Designing a minibinder against a putative aldolase

The target is a putative 4-hydroxy-4-methyl-2-oxoglutarate aldolase from Arcobacter arenosus.

Target sequence: MDYEKYAEFSPCDYAGPLKRESFMDAGIKELWPRIPRISGPAFTVEMVGGENLSLHRAIYEAPEGSIIVAQSNTMDYAVIGGNVALIAKKRGIRGFIIDGLVRDIGEIRENKVPIFARGVIPMPGGKKNAVPVNIPIIAGGISVNPGDIIVADEEGVVVIPKDNAEEIYYQTKTNVEKEKATSFEQWAANHKEKIDSFYS

Starting binder sequence: VDLAALSEDEIREYIKYVIRRLERYARRAGYDIRRYYRRYENYFEYKLKIKDEYPGEFYREYAADQISYNLDRLEYRARRLAREQ

Computed backbone of the complex, before any changes:
Amino acid sequence: MDYEKYAEFSPCDYAGPLKRESFMDAGIKELWPRIPRISGPAFTVEMVGGENLSLHRAIYEAPEGSIIVAQSNTMDYAVIGGNVALIAKKRGIRGFIIDGLVRDIGEIRENKVPIFARGVIPMPGGKKNAVPVNIPIIAGGISVNPGDIIVADEEGVVVIPKDNAEEIYYQTKTNVEKEKATSFEQWAANHKEKIDSFYS
Amino acid sequence: VDLAALSEDEIREYIKYVIRRLERYARRAGYDIRRYYRRYENYFEYKLKIKDEYPGEFYREYAADQISYNLDRLEYRARRLAREQ
């Protein structure tokens, strides 16, 4: 599958064919400004709360081109830092979507590692309880399965179900092409008429 | 409900009960719920498998807590979607 084609469209464009349940909540944000849009298959991890072990394992197991999506189950500890993020980038990981906190944001930004998360905290998690990686998770308030297609940029994070990804891509492409065929002036006129109809 | 006190069969029946309620709320909101809410079943079934694969009270309690917490969150959100209809 050509995972890179999904970055042709923004997460906003996918809101046409997809419902709210495909979009992570607003708390999952780019951690440094103007991260270029990424797309790729999800490699999914869940941590025991307070630990970072499965995420650190995932950077060594995830195939090149993957986006690691993590359910941290904590807001008290960081689950990834600068060195681990850099190792992952060097191994071909396209970026991170973290339902949780990170540390070393200065280094991550300087190394231009794409990372979306709820925020930062200096205190790192521990390592104690091993759990399997690449398993179904809930992140950003929505279901994320292994191999689901992630598209993320400054607008937010969309999760495209792998089973319908081609259908969603072509529906999005059609909608975008139709929208491009409409001039701004025509769009604005139609918009005003529509809005006025709600106030009539 | 204290899921840690229930058998695996009882937990599965509770999950089915909650998912059916989510389907009703989402249907009232006009969404095709089976594509989206069925995906959450993957998460819950996997949590039950973790209980079996990793013996010990810690993993049993952890899995039960995660199932309960996420079912409650999903039900809350589904009710909000139905009201915003």

All structures here are computed rather than measured, as is every verdict on whether an edit strengthens, weakens or maintains binding.

The first mutant, Y59L with L81N, is disfavored by the calculation. Both sites lie on the binder's helix 3, where Tyr59 hydrogen-bonds to the backbone of the target's Ala130 and Leu81 has no lasting contact. Leucine cannot make that bond, a possible cause, but the mutant cannot be placed reliably on the target.

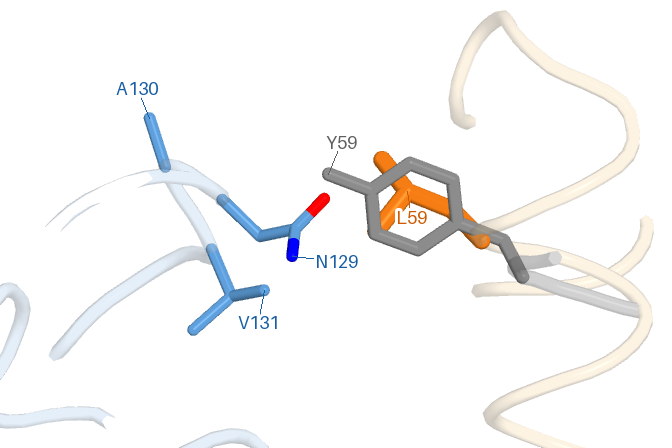
Y59L near the target's Asn129, Ala130 and Val131, with the old side chain in gray, the new in orange and target residues in blue. Each close-up shows one of several predicted models, with close polar atoms joined by dashes; some don't hold up in repeat predictions, and the text doesn't count them.

Combining Y40L, Y59I and R77Y is expected to hurt. Tyr40, on helix 2, lies against the target's Ile138, Ile142 and Ser143, and both it and Arg77, on helix 3, hydrogen-bond to the target's Gly141 backbone. Tyr59's hydroxyl goes too. No dependable complex emerges, and the blame cannot be divided.

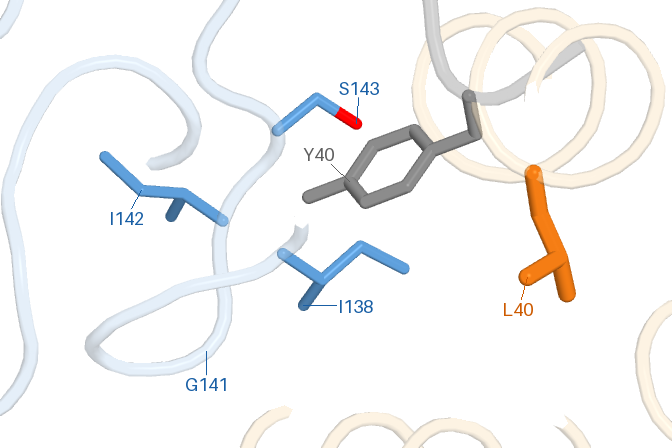
Y40L beside the target's Ile138, Gly141, Ile142 and Ser143.

Y43L alone is disfavored by the calculation. From helix 2, Tyr43 covers the target's Pro136, Ile137 and Ile138 and hydrogen-bonds to its Glu46 and Gln71. Leucine has no polar group, and the docking becomes uncertain, suggesting that those bonds matter in the starting design.

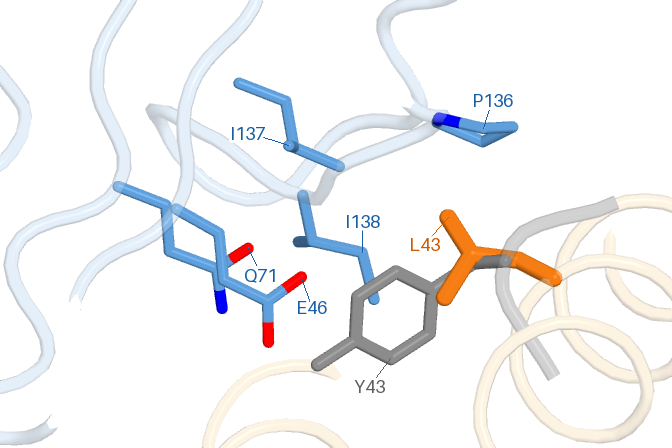
Y43L with the target's Glu46, Gln71 and Pro136 to Ile138.

Together, Y36L, N70A and L81R are expected to help, and this mutant becomes the parent sequence. Arg81 forms a salt bridge with the target's Glu21, plausibly the gain. Leu36, on helix 2, still touches Glu21 but gives up the target's Lys19, while Ala70, on helix 3, only grazes the Ile138 that asparagine rested on.

Neighboring binder residues adjust. Tyr69 and Arg73 now meet Ile138 and Gln66 hydrogen-bonds to Gln71, whereas Tyr40 lets go of Gly141 and Ile142, and Tyr43 loses its bond to Glu46.

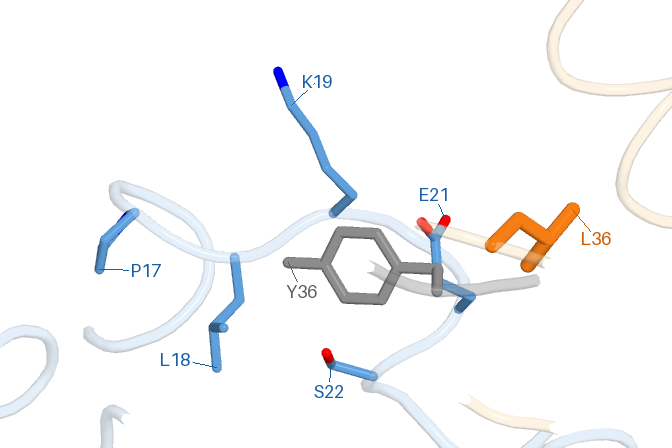
Y36L near the target's Lys19 and Glu21.

The calculation strongly disfavors Y59F with Y69W. Phenylalanine lacks the hydroxyl that reaches the target's Ala130, and tryptophan enlarges a helix 3 ring already resting on the target's Ile138. Either could be responsible, since there is no trustworthy model of the complex.

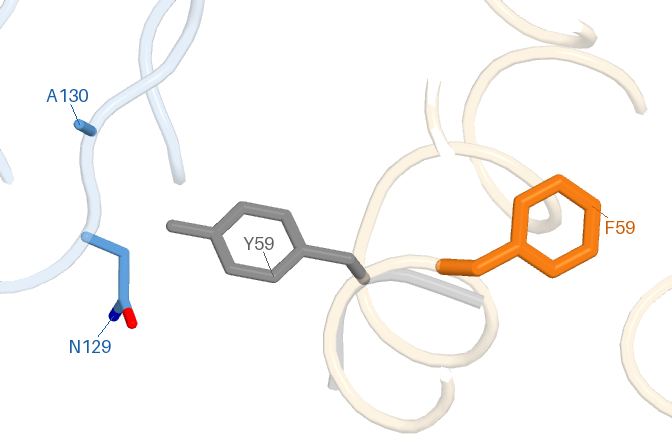
Y59F, laid onto the earlier design's pose, beside the target's Asn129 and Ala130.

E53K with A70I is expected to hurt badly. Glu53, on helix 2, only brushes the target's Pro132, as Ala70 does its Ile138. A reversed charge or a bulky branched side chain might disturb the fit, but these faint contacts do not explain the outcome, and the mutant's position is unresolved.

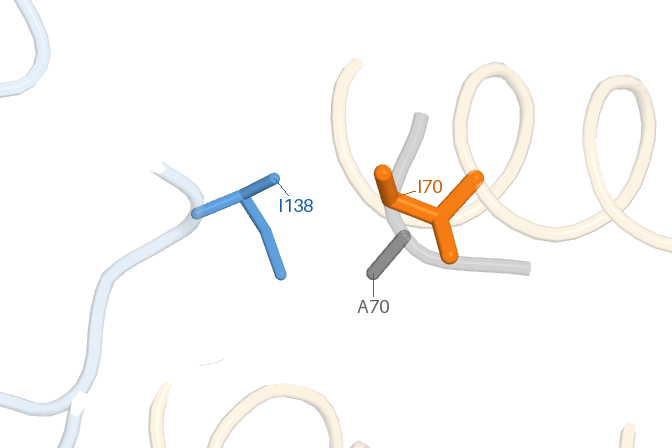
A70I next to the target's Ile138.

The single edit F58L is heavily disfavored by the calculation. Phe58, on helix 3, sits against the target's Val48 and Asn129. Leucine is also hydrophobic, yet gives no convincing binding mode, so the ring's size and flat face probably matter.

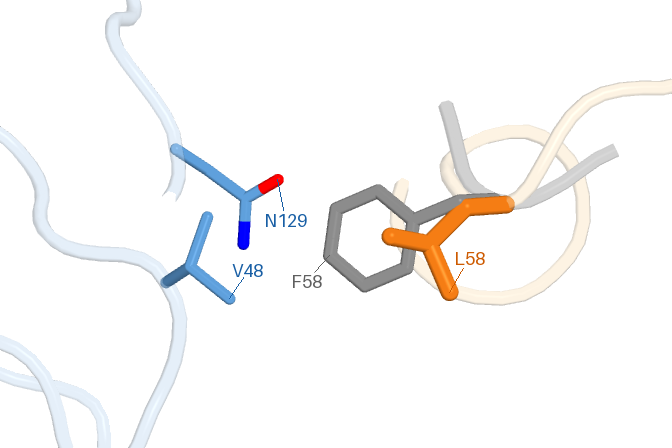
F58L with the target's Val48 and Asn129.

Pairing I50T with Q66D is expected to hurt considerably, and leaves the binder's placement in doubt. Threonine offers less nonpolar surface than helix 2's Ile50, which lies on the target's Pro132. On helix 3, aspartate may be too short to keep Gln66's bond to the target's Gln71, and it could repel the target's Glu46.

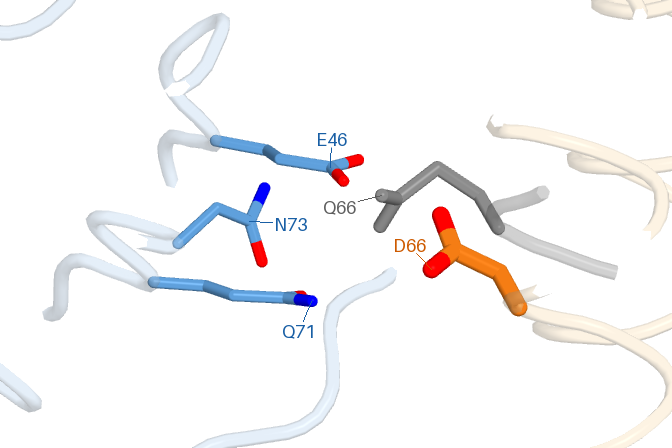
Q66D near the target's Glu46, Gln71 and Asn73.

Y46W is favored by the calculation and is carried forward. In the parent sequence, Tyr46 on helix 2 contacts the target's Ile135 and Pro136. Tryptophan keeps these and extends to Pro132. Prolines stack well against aromatic rings, and the broader indole appears to cover this nonpolar loop more fully.

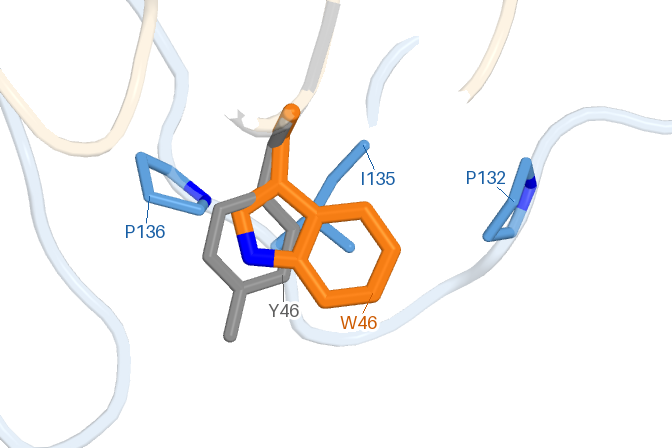
Y46W against the target's Pro132, Ile135 and Pro136.

Next comes Y43L with R77F, a pair that is expected to help and gives the new parent sequence. Arg77 sat near the target's Arg20, a like charge. Phenylalanine removes that repulsion, keeps contact with Arg20 and Glu21, and adds Ile142. Leu43 preserves the packing on the target's Pro136 to Ile138.

Y43L was disfavored earlier, but Tyr43 has since lost its hydrogen bonds, so there may be less to sacrifice. Neither edit can be credited alone. Elsewhere, the binder's Arg39 backbone bonds to Asn145, Ala70 settles on Ile138 and Arg80 meets Arg20, while Tyr62 leaves Val131.

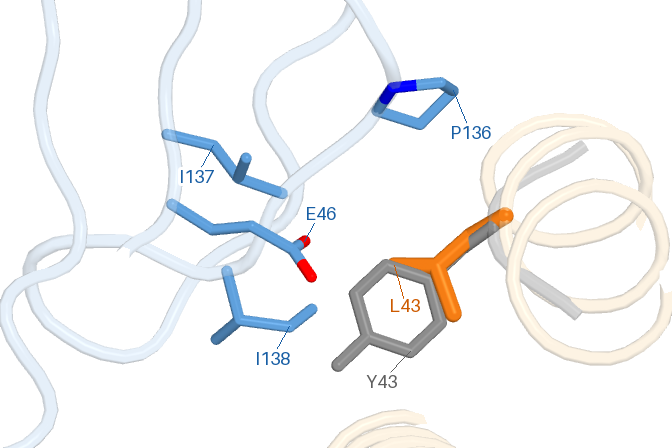
Y43L with the target's Glu46, Pro136, Ile137 and Ile138.

Y54V plus R73H is strongly disfavored by the calculation. Tyr54, in the loop between helices 2 and 3, rests on the target's Pro132, and valine loses that contact. On helix 3, His73 keeps arginine's packing and backbone bond at the target's Gly141, though Ala70 slips off Ile138. Uncovering the proline seems the likelier cost.

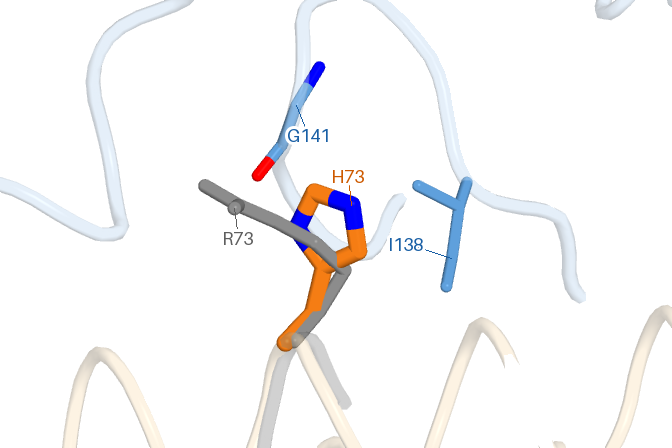
R73H beside the target's Ile138 and Gly141.

The combination of L43F, Y59F and Q66L is expected to hurt a great deal. Phe43 retains only the target's Pro136, Phe59 loses an already weak touch on its Asn129 and Ala130, and Leu66 trades the Gln71 hydrogen bond for a glancing contact with Glu46. The whole binder shifts, costing Arg39 a bond to Ser143, Tyr62 its packing on Glu46 and Arg80 its contact with Arg20. Tyrosine fitted at position 43 before, so ring size alone is an unlikely explanation.

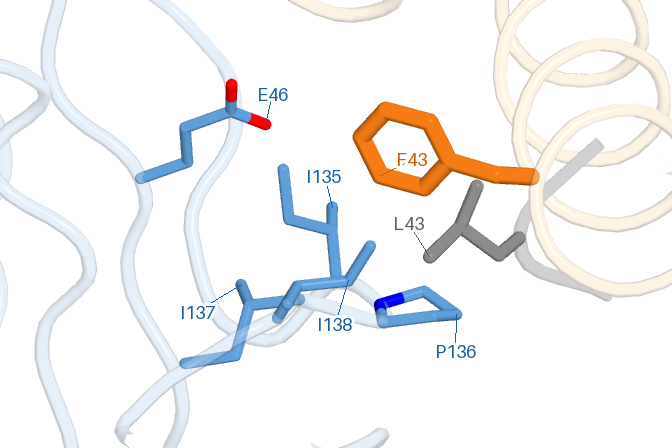
L43F with the target's Glu46 and Ile135 to Ile138.

F77Y is expected to make little difference, and the parent sequence keeps phenylalanine. Tyrosine covers the same target residues, Arg20, Glu21 and Ile142, and hydrogen-bonds to the Gly141 backbone. The binder's Arg73 loses its own bond there, so the exchange probably cancels out.

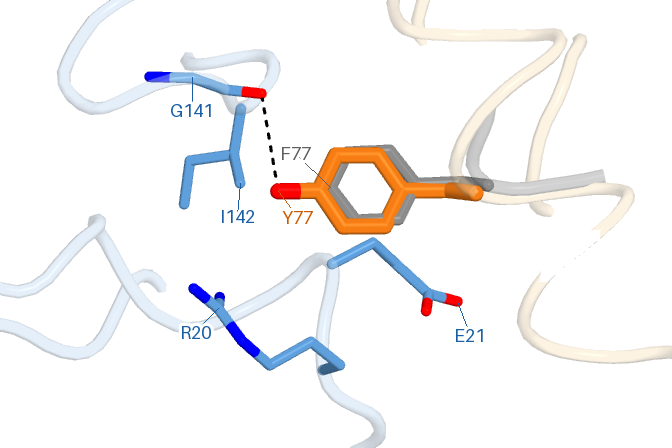
F77Y among the target's Arg20, Glu21, Gly141 and Ile142.

With L36Y, W46Y and Y59I, the mutant is sharply disfavored by the calculation. Tyr36 adds a hydrogen bond to the target's Glu21, but Tyr46 falls short of its Pro132, and Ile59 only skims its Val48 and Asn129. The binder's Tyr54 gains a bond to Ala130 and Arg81 touches Lys19, while Arg39 loses Asn145 and Ala70 loses Ile138. Giving up tryptophan likely contributes, given its earlier benefit alone.

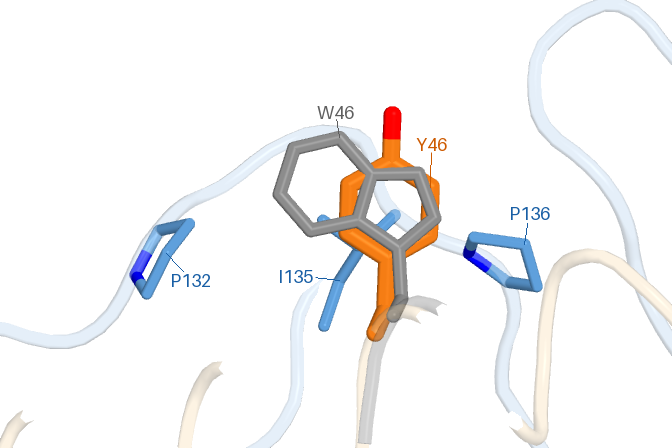
W46Y beside the target's Pro132, Ile135 and Pro136.

R39A with F58H is expected to do serious harm. Arg39, on helix 2, forms a salt bridge with the target's Asp148, hydrogen-bonds to its Ser143 and lies against its Pro161, all beyond alanine's reach. Histidine puts a smaller, polar ring where Phe58 meets the target's Val48. No credible complex is found, and both edits are suspect.

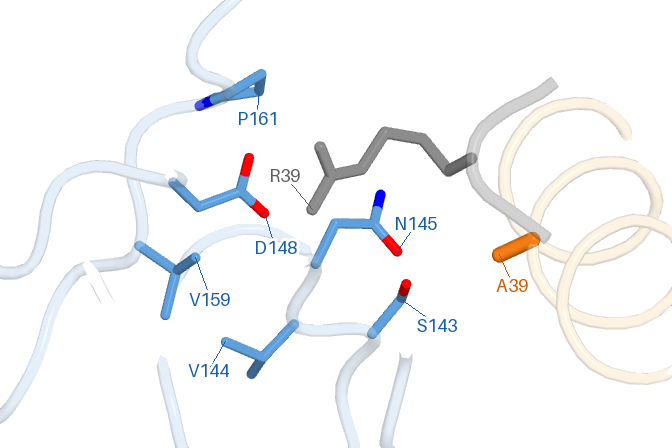
R39A near the target's Ser143, Asn145, Asp148 and Pro161.

The calculation favors A78V with E84S, and both are kept. Neither helix 3 position touches the target consistently, before or after, so contacts do not explain the gain. An effect on the binder's own packing or charge is possible.

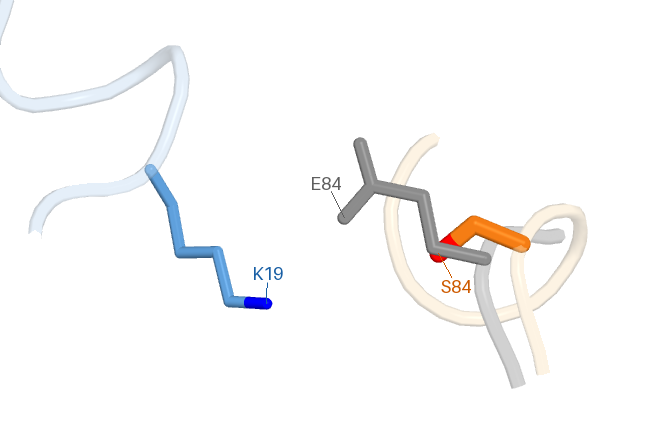
E84S with the target's Lys19.

That mutant is the best design overall. It carries Y36L, Y43L, Y46W, N70A, R77F, A78V, L81R and E84S, has a confidently modeled interface, and is predicted to bind far better than the starting design.

Final binder sequence: VDLAALSEDEIREYIKYVIRRLERYARRAGYDIRRLYRRYENLFEWKLKIKDEYPGEFYREYAADQISYALDRLEYFVRRRARSQ

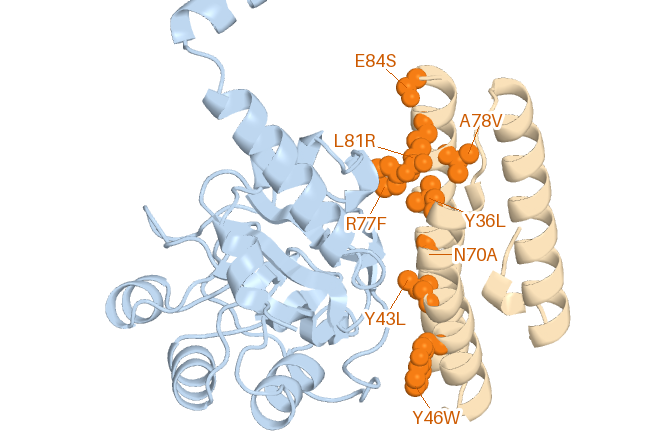
The final complex, with the target in pale blue, the binder in pale orange and side chains that differ from the start as orange spheres.

For this target, the predictions favor broad nonpolar coverage of the stretch from Pro132 to Ile138, supplied by the binder's Trp46, Ile50, Tyr54, Leu43, Tyr40, Tyr69 and Ala70. They also favor phenylalanine at binder position 58 against Val48, and phenylalanine or tyrosine at 77 against Arg20 and Ile142. The single edits at 46 and 58 give the clearest evidence for large rings.

The favored design also matches the target's polar groups. The binder's Arg39, Lys47 and Arg81 pair with Asp148, Glu46 and Glu21, respectively. Its Tyr62 hydrogen-bonds to Glu46, Gln66 to Gln71, Arg73 to the Gly141 backbone and Tyr59 to the Ala130 backbone. Every mutant replacing Tyr59 is disfavored, though each carries other edits.

The predictions argue against shrinking the side chains on Pro132 or Val48, placing positive charge beside the target's Arg20, and removing a hydrogen-bonding group while the interface still uses it.